The binder covers a largely nonpolar patch of its target, a Cupin 2 conserved barrel domain-containing protein from Physalacriaceae. Several loops form most of this surface, with strand residues on one side and a short helix bearing two phenylalanines on the other. The binder, a 64-residue minibinder, lays its fourth helix across the patch.

Target sequence: MAAELPEMITIGKGVTVTFLKDNKYETRISASGVPGDEELSLPLHWHEKHDEYVLVVEGKLQMTRGTEIRVYGPEDGEQMFERGIPHSLKSVGNCVILDRTVPDDSIKQLFIRNMMAGGSMSTDFFDIMHNCYYGDVIPSLPGGIHWLEKAFLTLFGYYIAPLLGYQRKIKTL

Starting binder sequence: PFPIIEAILYFYFGDDYKSLDFDDEDAFDQMADLARKRAGGDEAEAIYYYNFLYWLYLFYFRLK

The two are predicted to dock like this:
């Protein structure tokens, strides 16, 4: 029996993710910008099998894309992170964004839910690597050599993590 | 600190790694400063080094 999954989850103090239905966008992510609350902060990574699109609808979001770092607002329109292009996101005060991937196969939703499966954002190295492997989230490393980054993720996320007993709590939606 | 993590830090950051203590409440500020210093003022390169330090931080606490 599949458990009912919440539509909205809190991933940090003042930071929420809402999984949208029947919408062009798959997720809405909101950072409150309240002093003392957390920022939306997604470390530098790339995707092998998905193109990602991000639209700022309120506030400001700092985006790193390849070697470019710039702050985006609603006036800048939809931004694309083509597969293979390293990127990171960091909110600047209040921020609301919409996110979608191509293909729209719900892999990002599954990734986010598994990262939060323990009740708060995972901080366990092997749990994170395991979830990143299946989430098509390849961490960027100094030097920026994609095959080494993929090999690193495969070693820790696909081989070692399962040997240590790690598994995804949610495998399908 | 674990010897292998210390060796990795020394390899990437030289003696500057000694400014970083993962157990310090200011560890994230120290990581940011170390990354910027290593990158020589290049913000994009600094993000790569900061990202790497973040993974080492998580690895350190998983092993600790």
């Amino acid at each position: 029996m599949a458990a009912e999954l919440p539509e909205m989850i809190t991933i940090g103090k003042g930071v929420t993710v809402t999984f949208l239905k029947d919408n062009k966008y798959e997720t809405r992510i909101s950072a409150s910008g309240v002093p003392g609350d957390e920022e939306l902060s997604l470390p530098l990574h790339w995707h092998e099998k998905h193109d990602e699109y991000v639209l700022v609808v309120e506030g400001k979001l700092q985006m790193t894309r390849g070697t470019e770092i710039r702050v985006y607002g609603p006036e800048d329109g939809e931004q694309m992170f083509e597969r293979g292009i390293p990127h990171s996101l960091k909110s600047v005060g209040n921020c609301v964004i919409l996110d979608r991937t191509v293909p729209d196969d719900s892999i990002k939703q599954l990734f986010i839910r598994n990262m939060m499966a323990g009740g708060s954002m995972s901080t366990d190295f092997f749990d994170i690597m395991h979830n990143c492997y299946y989430g098509d989230v390849i961490p960027s490393l100094p030097g920026g050599i994609h095959w080494l980054e993929k090999a690193f993720l495969t070693l820790f996320g696909y081989y070692i993590a399962p040997l240590l007993g790690y598994q995804r709590k949610i495998k399908t939606l | 600190p674990f010897p292998i993590i210390e060796a990795i830090l020394y390899f990437y950051f030289g003696d500057d790694y000694k400014s970083l203590d993962f157990d310090d409440e200011d560890a994230f500020d120290q990581m940011a400063d170390l990354a910027r210093k290593r990158a020589g003022g290049d913000e994009a390169e600094a993000i790569y080094y900061y990202n790497f330090l973040y993974w080492l931080y998580l690895f350190y606490f998983r092993l600790k």

Every structure and outcome here comes from computational prediction, with nothing measured at the bench. Each round makes one or more swaps in the parent, the best design so far. Swapped residues belong to the binder and sit on helix 4 unless placed elsewhere.

## Round 1: Phe59Tyr

The binder's Phe59 rests against Phe125 on the target's short helix. What happens to affinity when Phe59Tyr adds a hydroxyl to the ring?

Predicted affinity falls, and the parent stays. The variant has no reliable pose, but a polar group may be costly beside this nonpolar surface.

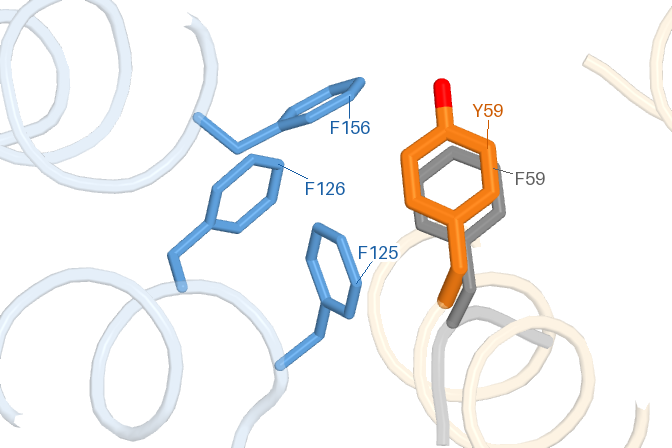
Phe59Tyr, with the old side chain in gray, the new one in orange, and target Phe125, Phe126 and Phe156 in blue. These views use one predicted model apiece and draw its polar contacts as dashes; a bond that most other predictions lack is treated as absent in the text.

## Round 2: Glu43Phe, Asn51Ile, Arg62Tyr

In the binder, Glu43 grazes target Ile69, while Asn51 hydrogen-bonds to the backbone of target Leu44 and Ser140. Binder Arg62 forms a salt bridge with target Asp124, leans on Phe126 and hydrogen-bonds to Tyr166. Is a variant with Glu43Phe, Asn51Ile and Arg62Tyr likely to gain or lose affinity?

It is predicted to lose a great deal and is set aside. No dependable pose emerges. Removing so much polar pairing is a plausible cause, though no single swap can be blamed.

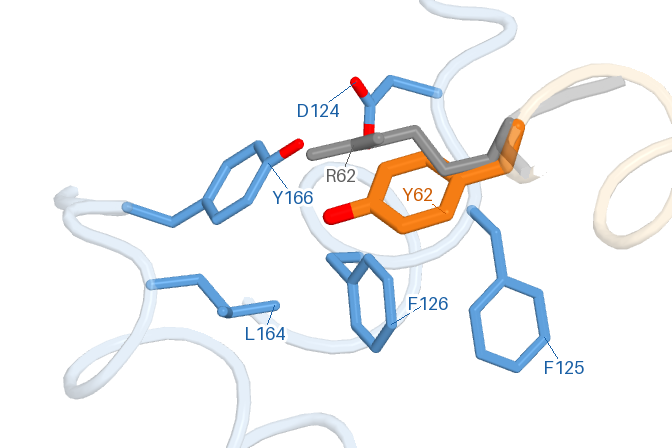
Arg62Tyr, overlaid on the parent's pose, with target Asp124, Phe126 and Tyr166.

## Round 3: Asn51Ile

Besides its two hydrogen bonds, binder Asn51 makes close contact with target Leu44. True or false: Asn51Ile alone would outperform the parent in binding the target.

False: it is predicted to underperform badly, with no settled pose, so asparagine stays. Isoleucine is similar in size but has no side-chain amide, which probably leaves the target's backbone groups without partners.

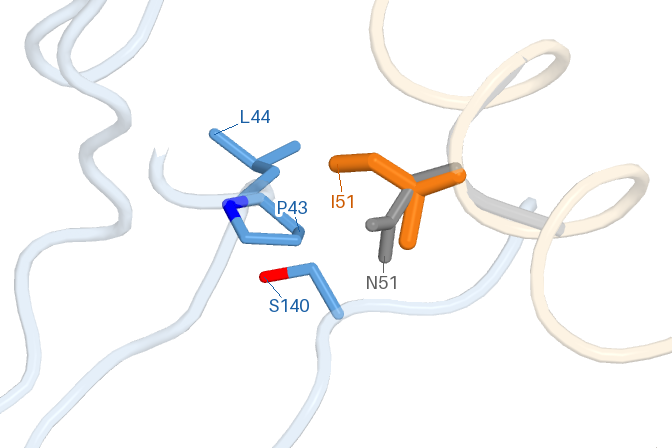
Asn51Ile, overlaid on the parent's pose, with target Pro43, Leu44 and Ser140.

## Round 4: Leu58Thr

Binder Leu58 lies against target Thr123, just before the short helix. How does affinity respond to Leu58Thr?

Computed affinity drops sharply, and leucine is retained. The variant cannot be placed reliably. Threonine is shorter, more polar and less suited to a helix, and any of these could contribute.

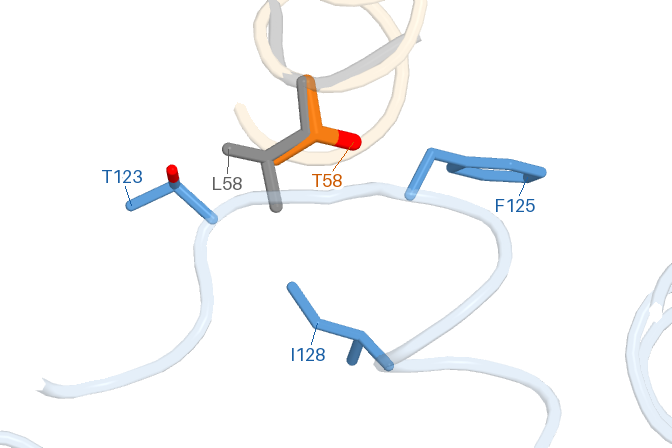
Leu58Thr, overlaid on the parent's pose, with target Thr123, Phe125 and Ile128.

## Round 5: Asn51Tyr

Binder Asn51 links two target loops through Leu44 and Ser140. Is Asn51Tyr, which offers a ring and a hydroxyl, likely to gain or lose affinity?

A loss is predicted, and the parent stands. The pose is uncertain, but tyrosine's hydroxyl probably lies too far out to reproduce the amide's bonds.

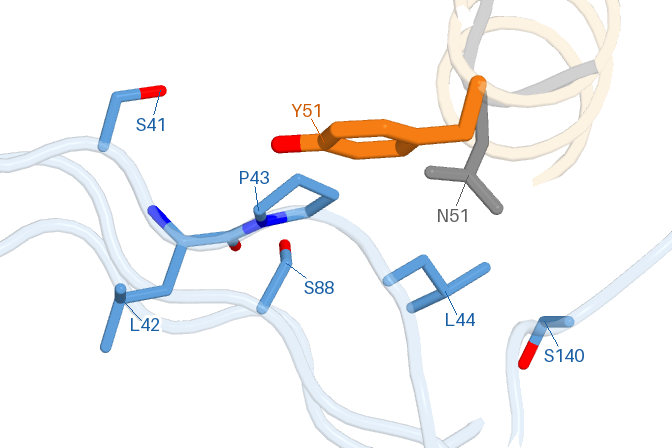
Asn51Tyr, overlaid on the parent's pose, with target Pro43, Leu44, Ser88 and Ser140.

## Round 6: Asn51Glu

The amide of binder Asn51, facing the backbone of target Leu44 and Ser140, can both donate and accept hydrogen bonds. True or false: Asn51Glu would bind better than the parent.

False: predicted binding is much weaker, no clear pose appears, and the swap is dropped. Glutamate is longer, charged and unable to donate a hydrogen bond from its side chain. Together, the three replacements suggest that this site needs a short, neutral amide.

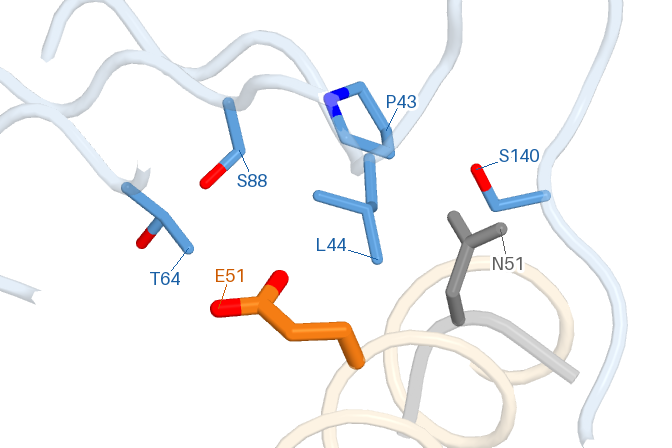
Asn51Glu with target Leu44, Thr64, Ser88 and Ser140.

## Round 7: Tyr12Met

From helix 1, binder Tyr12 reaches Pro142 in a target loop. What happens to affinity when Tyr12Met is introduced?

Predicted affinity rises, and this variant becomes the parent. Met12 touches the same proline, so the contacts alone do not explain the gain. A flexible nonpolar chain may settle against it more easily.

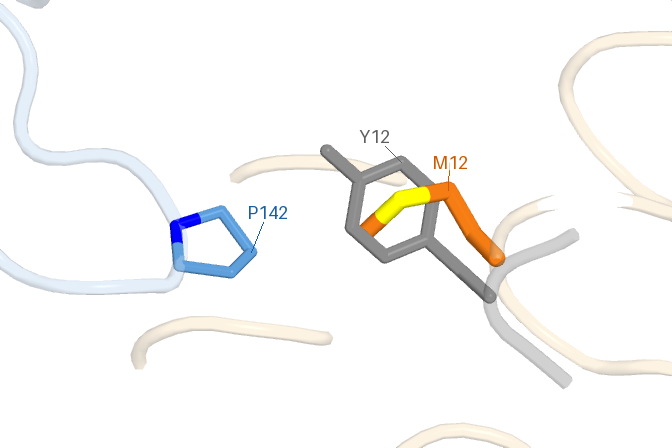
Tyr12Met beside target Pro142.

## Round 8: Leu58Ala

In this parent, binder Leu58 touches target Thr123 and Phe125. Is Leu58Ala, which brings a small, helix-friendly residue, likely to gain or lose affinity?

It is expected to lose heavily, so leucine stays. Ala58 still meets target Phe125 but no longer reaches Thr123. Since both alanine and threonine fare poorly, nonpolar reach seems to matter more here than helix preference.

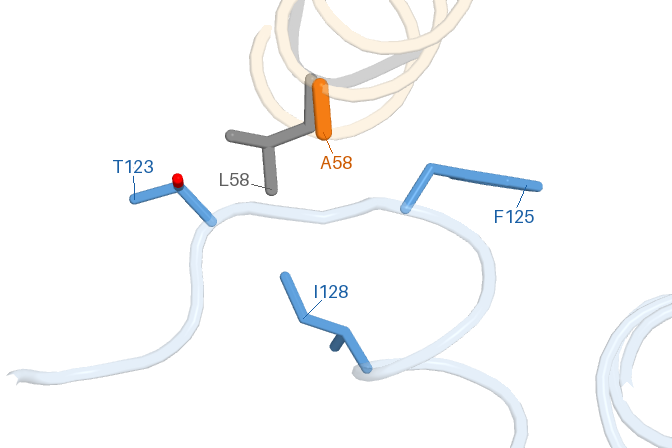
Leu58Ala with target Thr123, Phe125 and Ile128.

## Round 9: Tyr48Trp

Binder Tyr48 nestles among target Leu44, Ser140, Leu141, Pro142 and Gly144. True or false: Tyr48Trp would outperform the parent.

False: its computed binding is far poorer, and it is discarded. There is no trustworthy pose to inspect, but the broad, rigid indole may fit badly between these loops.

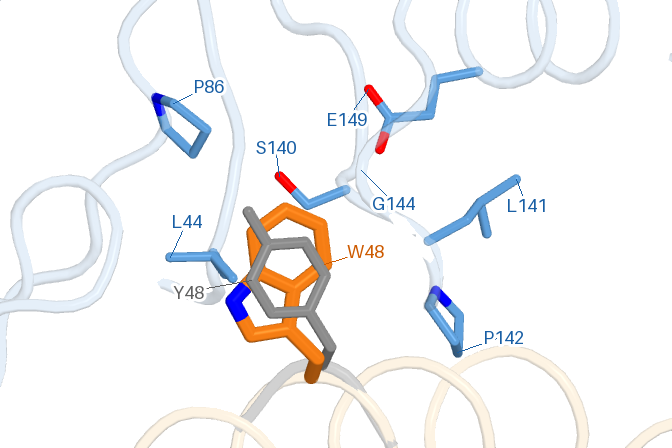
Tyr48Trp with target Leu44, Ser140, Leu141, Pro142 and Gly144.

## Round 10: Tyr48Asp

The ring of binder Tyr48 spans target Leu44 and the loop around Pro142. What does Tyr48Asp do to affinity?

Modelled affinity falls, leaving the parent in place. The binder adopts a different pose, in which Asp48 hydrogen-bonds to target Thr123. A short, charged side chain probably cannot supply the packing that supports the original arrangement.

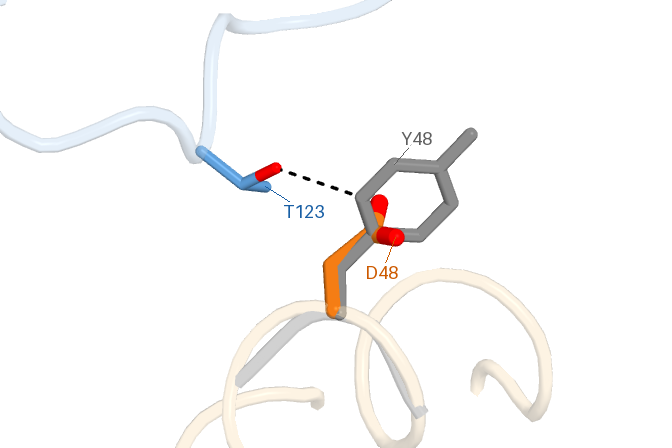
Tyr48Asp and target Thr123, with the parent overlaid on the variant's pose.

## Round 11: Phe52Leu

Binder Phe52 also presses against target Pro142. Is Phe52Leu likely to gain or lose affinity?

It is predicted to gain, and Leu52 joins Met12 in the parent. Leucine keeps the proline contact, while binder Ala44 now reaches target Ile69 and binder Trp55 reaches target Phe125. The smaller side chain may let the whole helix sit more snugly.

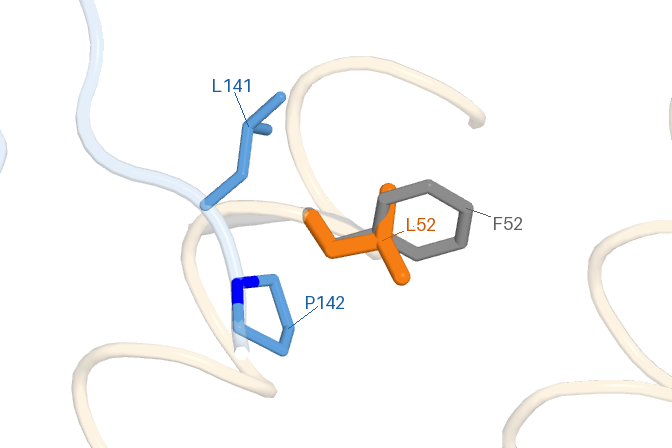
Phe52Leu with target Leu141 and Pro142.

## Round 12: Ile47Val, Asn51His, Leu58Met

Binder Ile47 touches target Leu44, Thr64 and Ile69. Binder Asn51 holds its two backbone bonds, and Leu58 covers target Thr123 and Phe125. True or false: combining Ile47Val, Asn51His and Leu58Met would improve on the parent.

False: predicted binding is far weaker, the pose is unresolved, and none is kept. Earlier rounds make the loss of Asn51 a suspect, but these three effects cannot be separated.

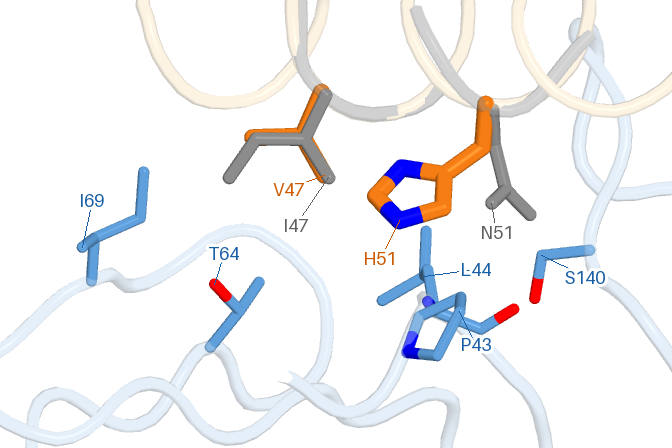
Asn51His and Ile47Val with target Leu44, Thr64, Ile69 and Ser140.

## Round 13: Trp55Tyr

Binder Trp55 sits in a nonpolar patch formed by target Phe125, Ile128, Met129 and Pro139. What happens to affinity with Trp55Tyr?

Computed affinity rises, and Tyr55 is carried forward. It keeps target Met129 and Pro139 but gives up the other two, so the contacts offer no obvious explanation. Perhaps the smaller ring is easier to accommodate.

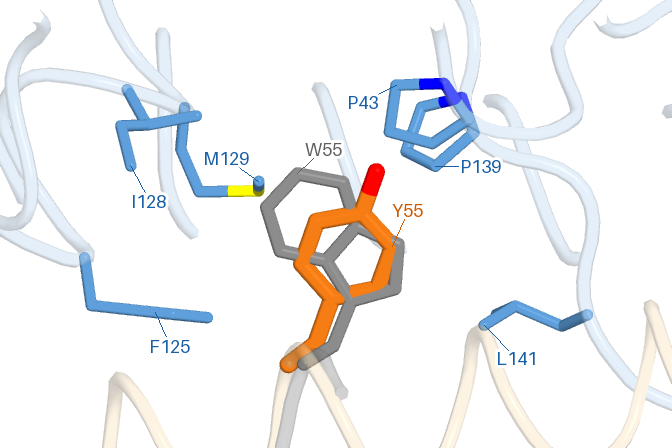
Trp55Tyr with target Phe125, Ile128, Met129 and Pro139.

## Round 14: Tyr48Arg

Binder Tyr48 now lies against target Leu44, Ser140, Leu141 and Pro142. Is Tyr48Arg likely to gain or lose affinity?

A large loss is predicted, and the parent is unchanged. Arg48 keeps those contacts and adds target Gly144. Binder Glu45 gains a hydrogen bond to the backbone of target Gly143, and binder Tyr55 meets target Phe125, but binder Ile47 loses target Thr64. These changes do not readily explain so large a drop, though a poorly paired charge might.

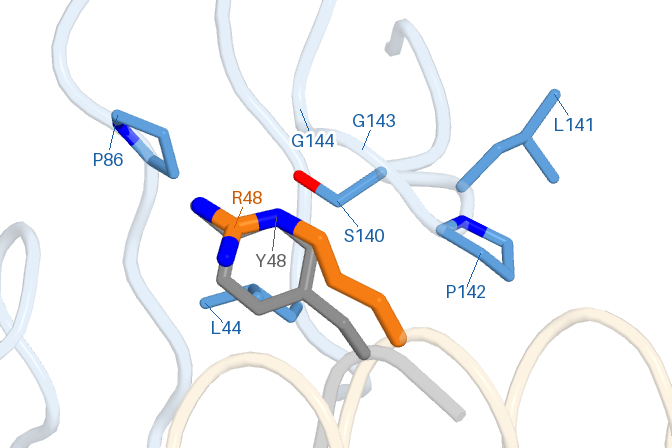
Tyr48Arg with target Leu44 and the loop from Ser140 to Gly144.

## Round 15: Ala44Val, Ile47Gln, Tyr48Arg

Binder Ala44 touches target Thr67, and binder Ile47 meets target Leu44, Thr64 and Ile69. Binder Tyr48 lies between target Leu44 and the Pro142 loop. True or false: Ala44Val, Ile47Gln and Tyr48Arg together would outperform the parent.

True: predicted binding improves, and all three enter the parent. Val44 covers target Thr64, Thr67 and Ile69. Gln47 stays against target Leu44 and hydrogen-bonds to Thr64 and Ser88. Arg48 packs as in the previous round but also hydrogen-bonds to target Ser140. Elsewhere, binder Glu45 gains target Pro142 and the Gly143 backbone bond, and binder Tyr55 gains target Phe125.

Arginine alone is unfavorable, so one or both neighboring swaps make the difference, possibly by seating the helix where its polar groups find partners.

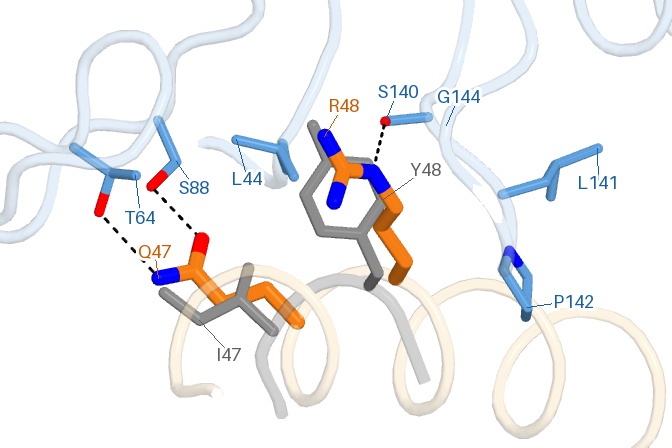
Tyr48Arg and Ile47Gln with target Leu44, Thr64, Ser88, Ser140 and Pro142.

## Round 16: Met12Phe, Met31Leu, Gln47Ile

Binder Met12, on helix 1, touches target Pro142, while binder Met31, on helix 3, has no consistent target contact. Binder Gln47 rests on target Leu44 and bonds to Thr64 and Ser88. What happens to affinity with Met12Phe, Met31Leu and Gln47Ile?

Predicted affinity falls, and the parent holds. Phe12 still meets the proline, Leu31 remains without a steady partner, and Ile47 keeps only target Leu44. Binder Val44, Glu45 and Tyr55 lose target Thr64, Pro142 and Phe152, respectively. The missing glutamine bonds are a plausible cause, although that swap is not isolated.

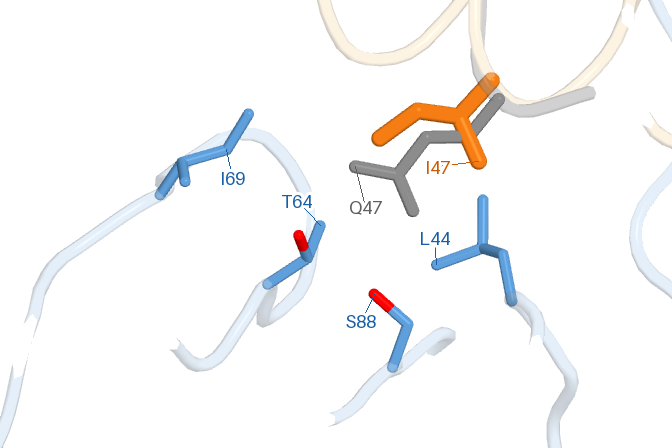
Gln47Ile with target Leu44, Thr64, Ile69 and Ser88.

## Round 17: Arg48Phe, Leu52Phe, Tyr55Glu

Binder Arg48 lines target Leu44 and the Pro142 loop, bonding to Ser140, and binder Leu52 touches that proline. Binder Tyr55 contacts target Phe125, Met129, Pro139, Leu141 and Phe152. Is a variant with Arg48Phe, Leu52Phe and Tyr55Glu likely to gain or lose affinity?

It is predicted to lose substantially, has no convincing pose and is not kept. Glutamate would bring charge into a nonpolar patch, Phe48 cannot make arginine's hydrogen bond, and Phe52 reverses a favorable swap. Any of them may contribute.

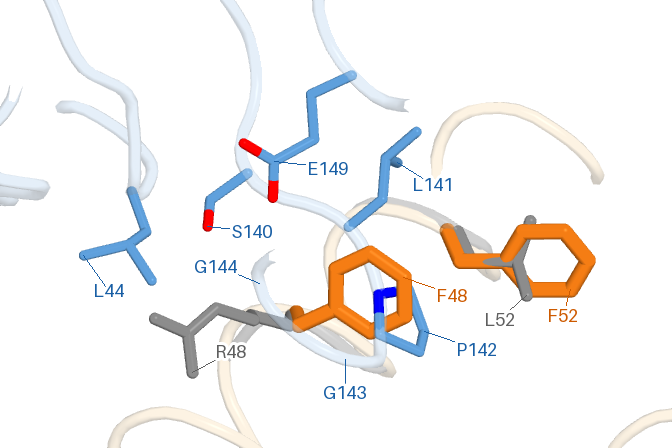
Arg48Phe and Leu52Phe, overlaid on the parent's pose, with target Leu44 and the loop from Ser140 to Gly144.

## What the target favors

The best design is the round 15 variant, predicted to bind far better than the start. It carries Tyr12Met, Ala44Val, Ile47Gln, Tyr48Arg, Phe52Leu and Trp55Tyr.

Final binder sequence: PFPIIEAILYFMFGDDYKSLDFDDEDAFDQMADLARKRAGGDEVEAQRYYNLLYYLYLFYFRLK

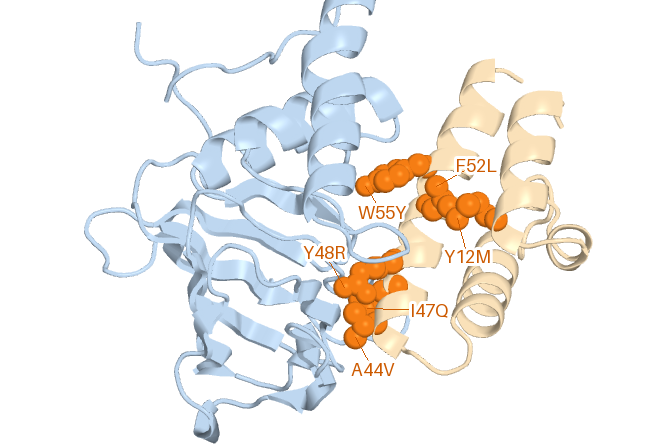
The final complex, with the target in pale blue, the binder in pale orange, and side chains that differ from the start as orange spheres.

The predictions favor an interface carried by binder helix 4, with Asn51 at its center bonding to the backbone of two target loops. Around target Pro142, they prefer nonaromatic, nonpolar side chains: methionine at binder position 12 and leucine at 52. Tyrosine suits position 55 better than tryptophan. Near the target's short helix, they favor binder Leu58 and Phe59 for nonpolar packing, while Arg62, never changed alone, pairs with target Asp124. At the other end, binder Val44, Gln47 and Arg48 are favored as a set, combining packing with hydrogen bonds to target Thr64, Ser88 and Ser140.

In the binder, the predictions argue against replacing Asn51, shortening Leu58 or adding a hydroxyl to Phe59. At position 48, they disfavor tryptophan and aspartate, and support arginine only in the company of its altered neighbors.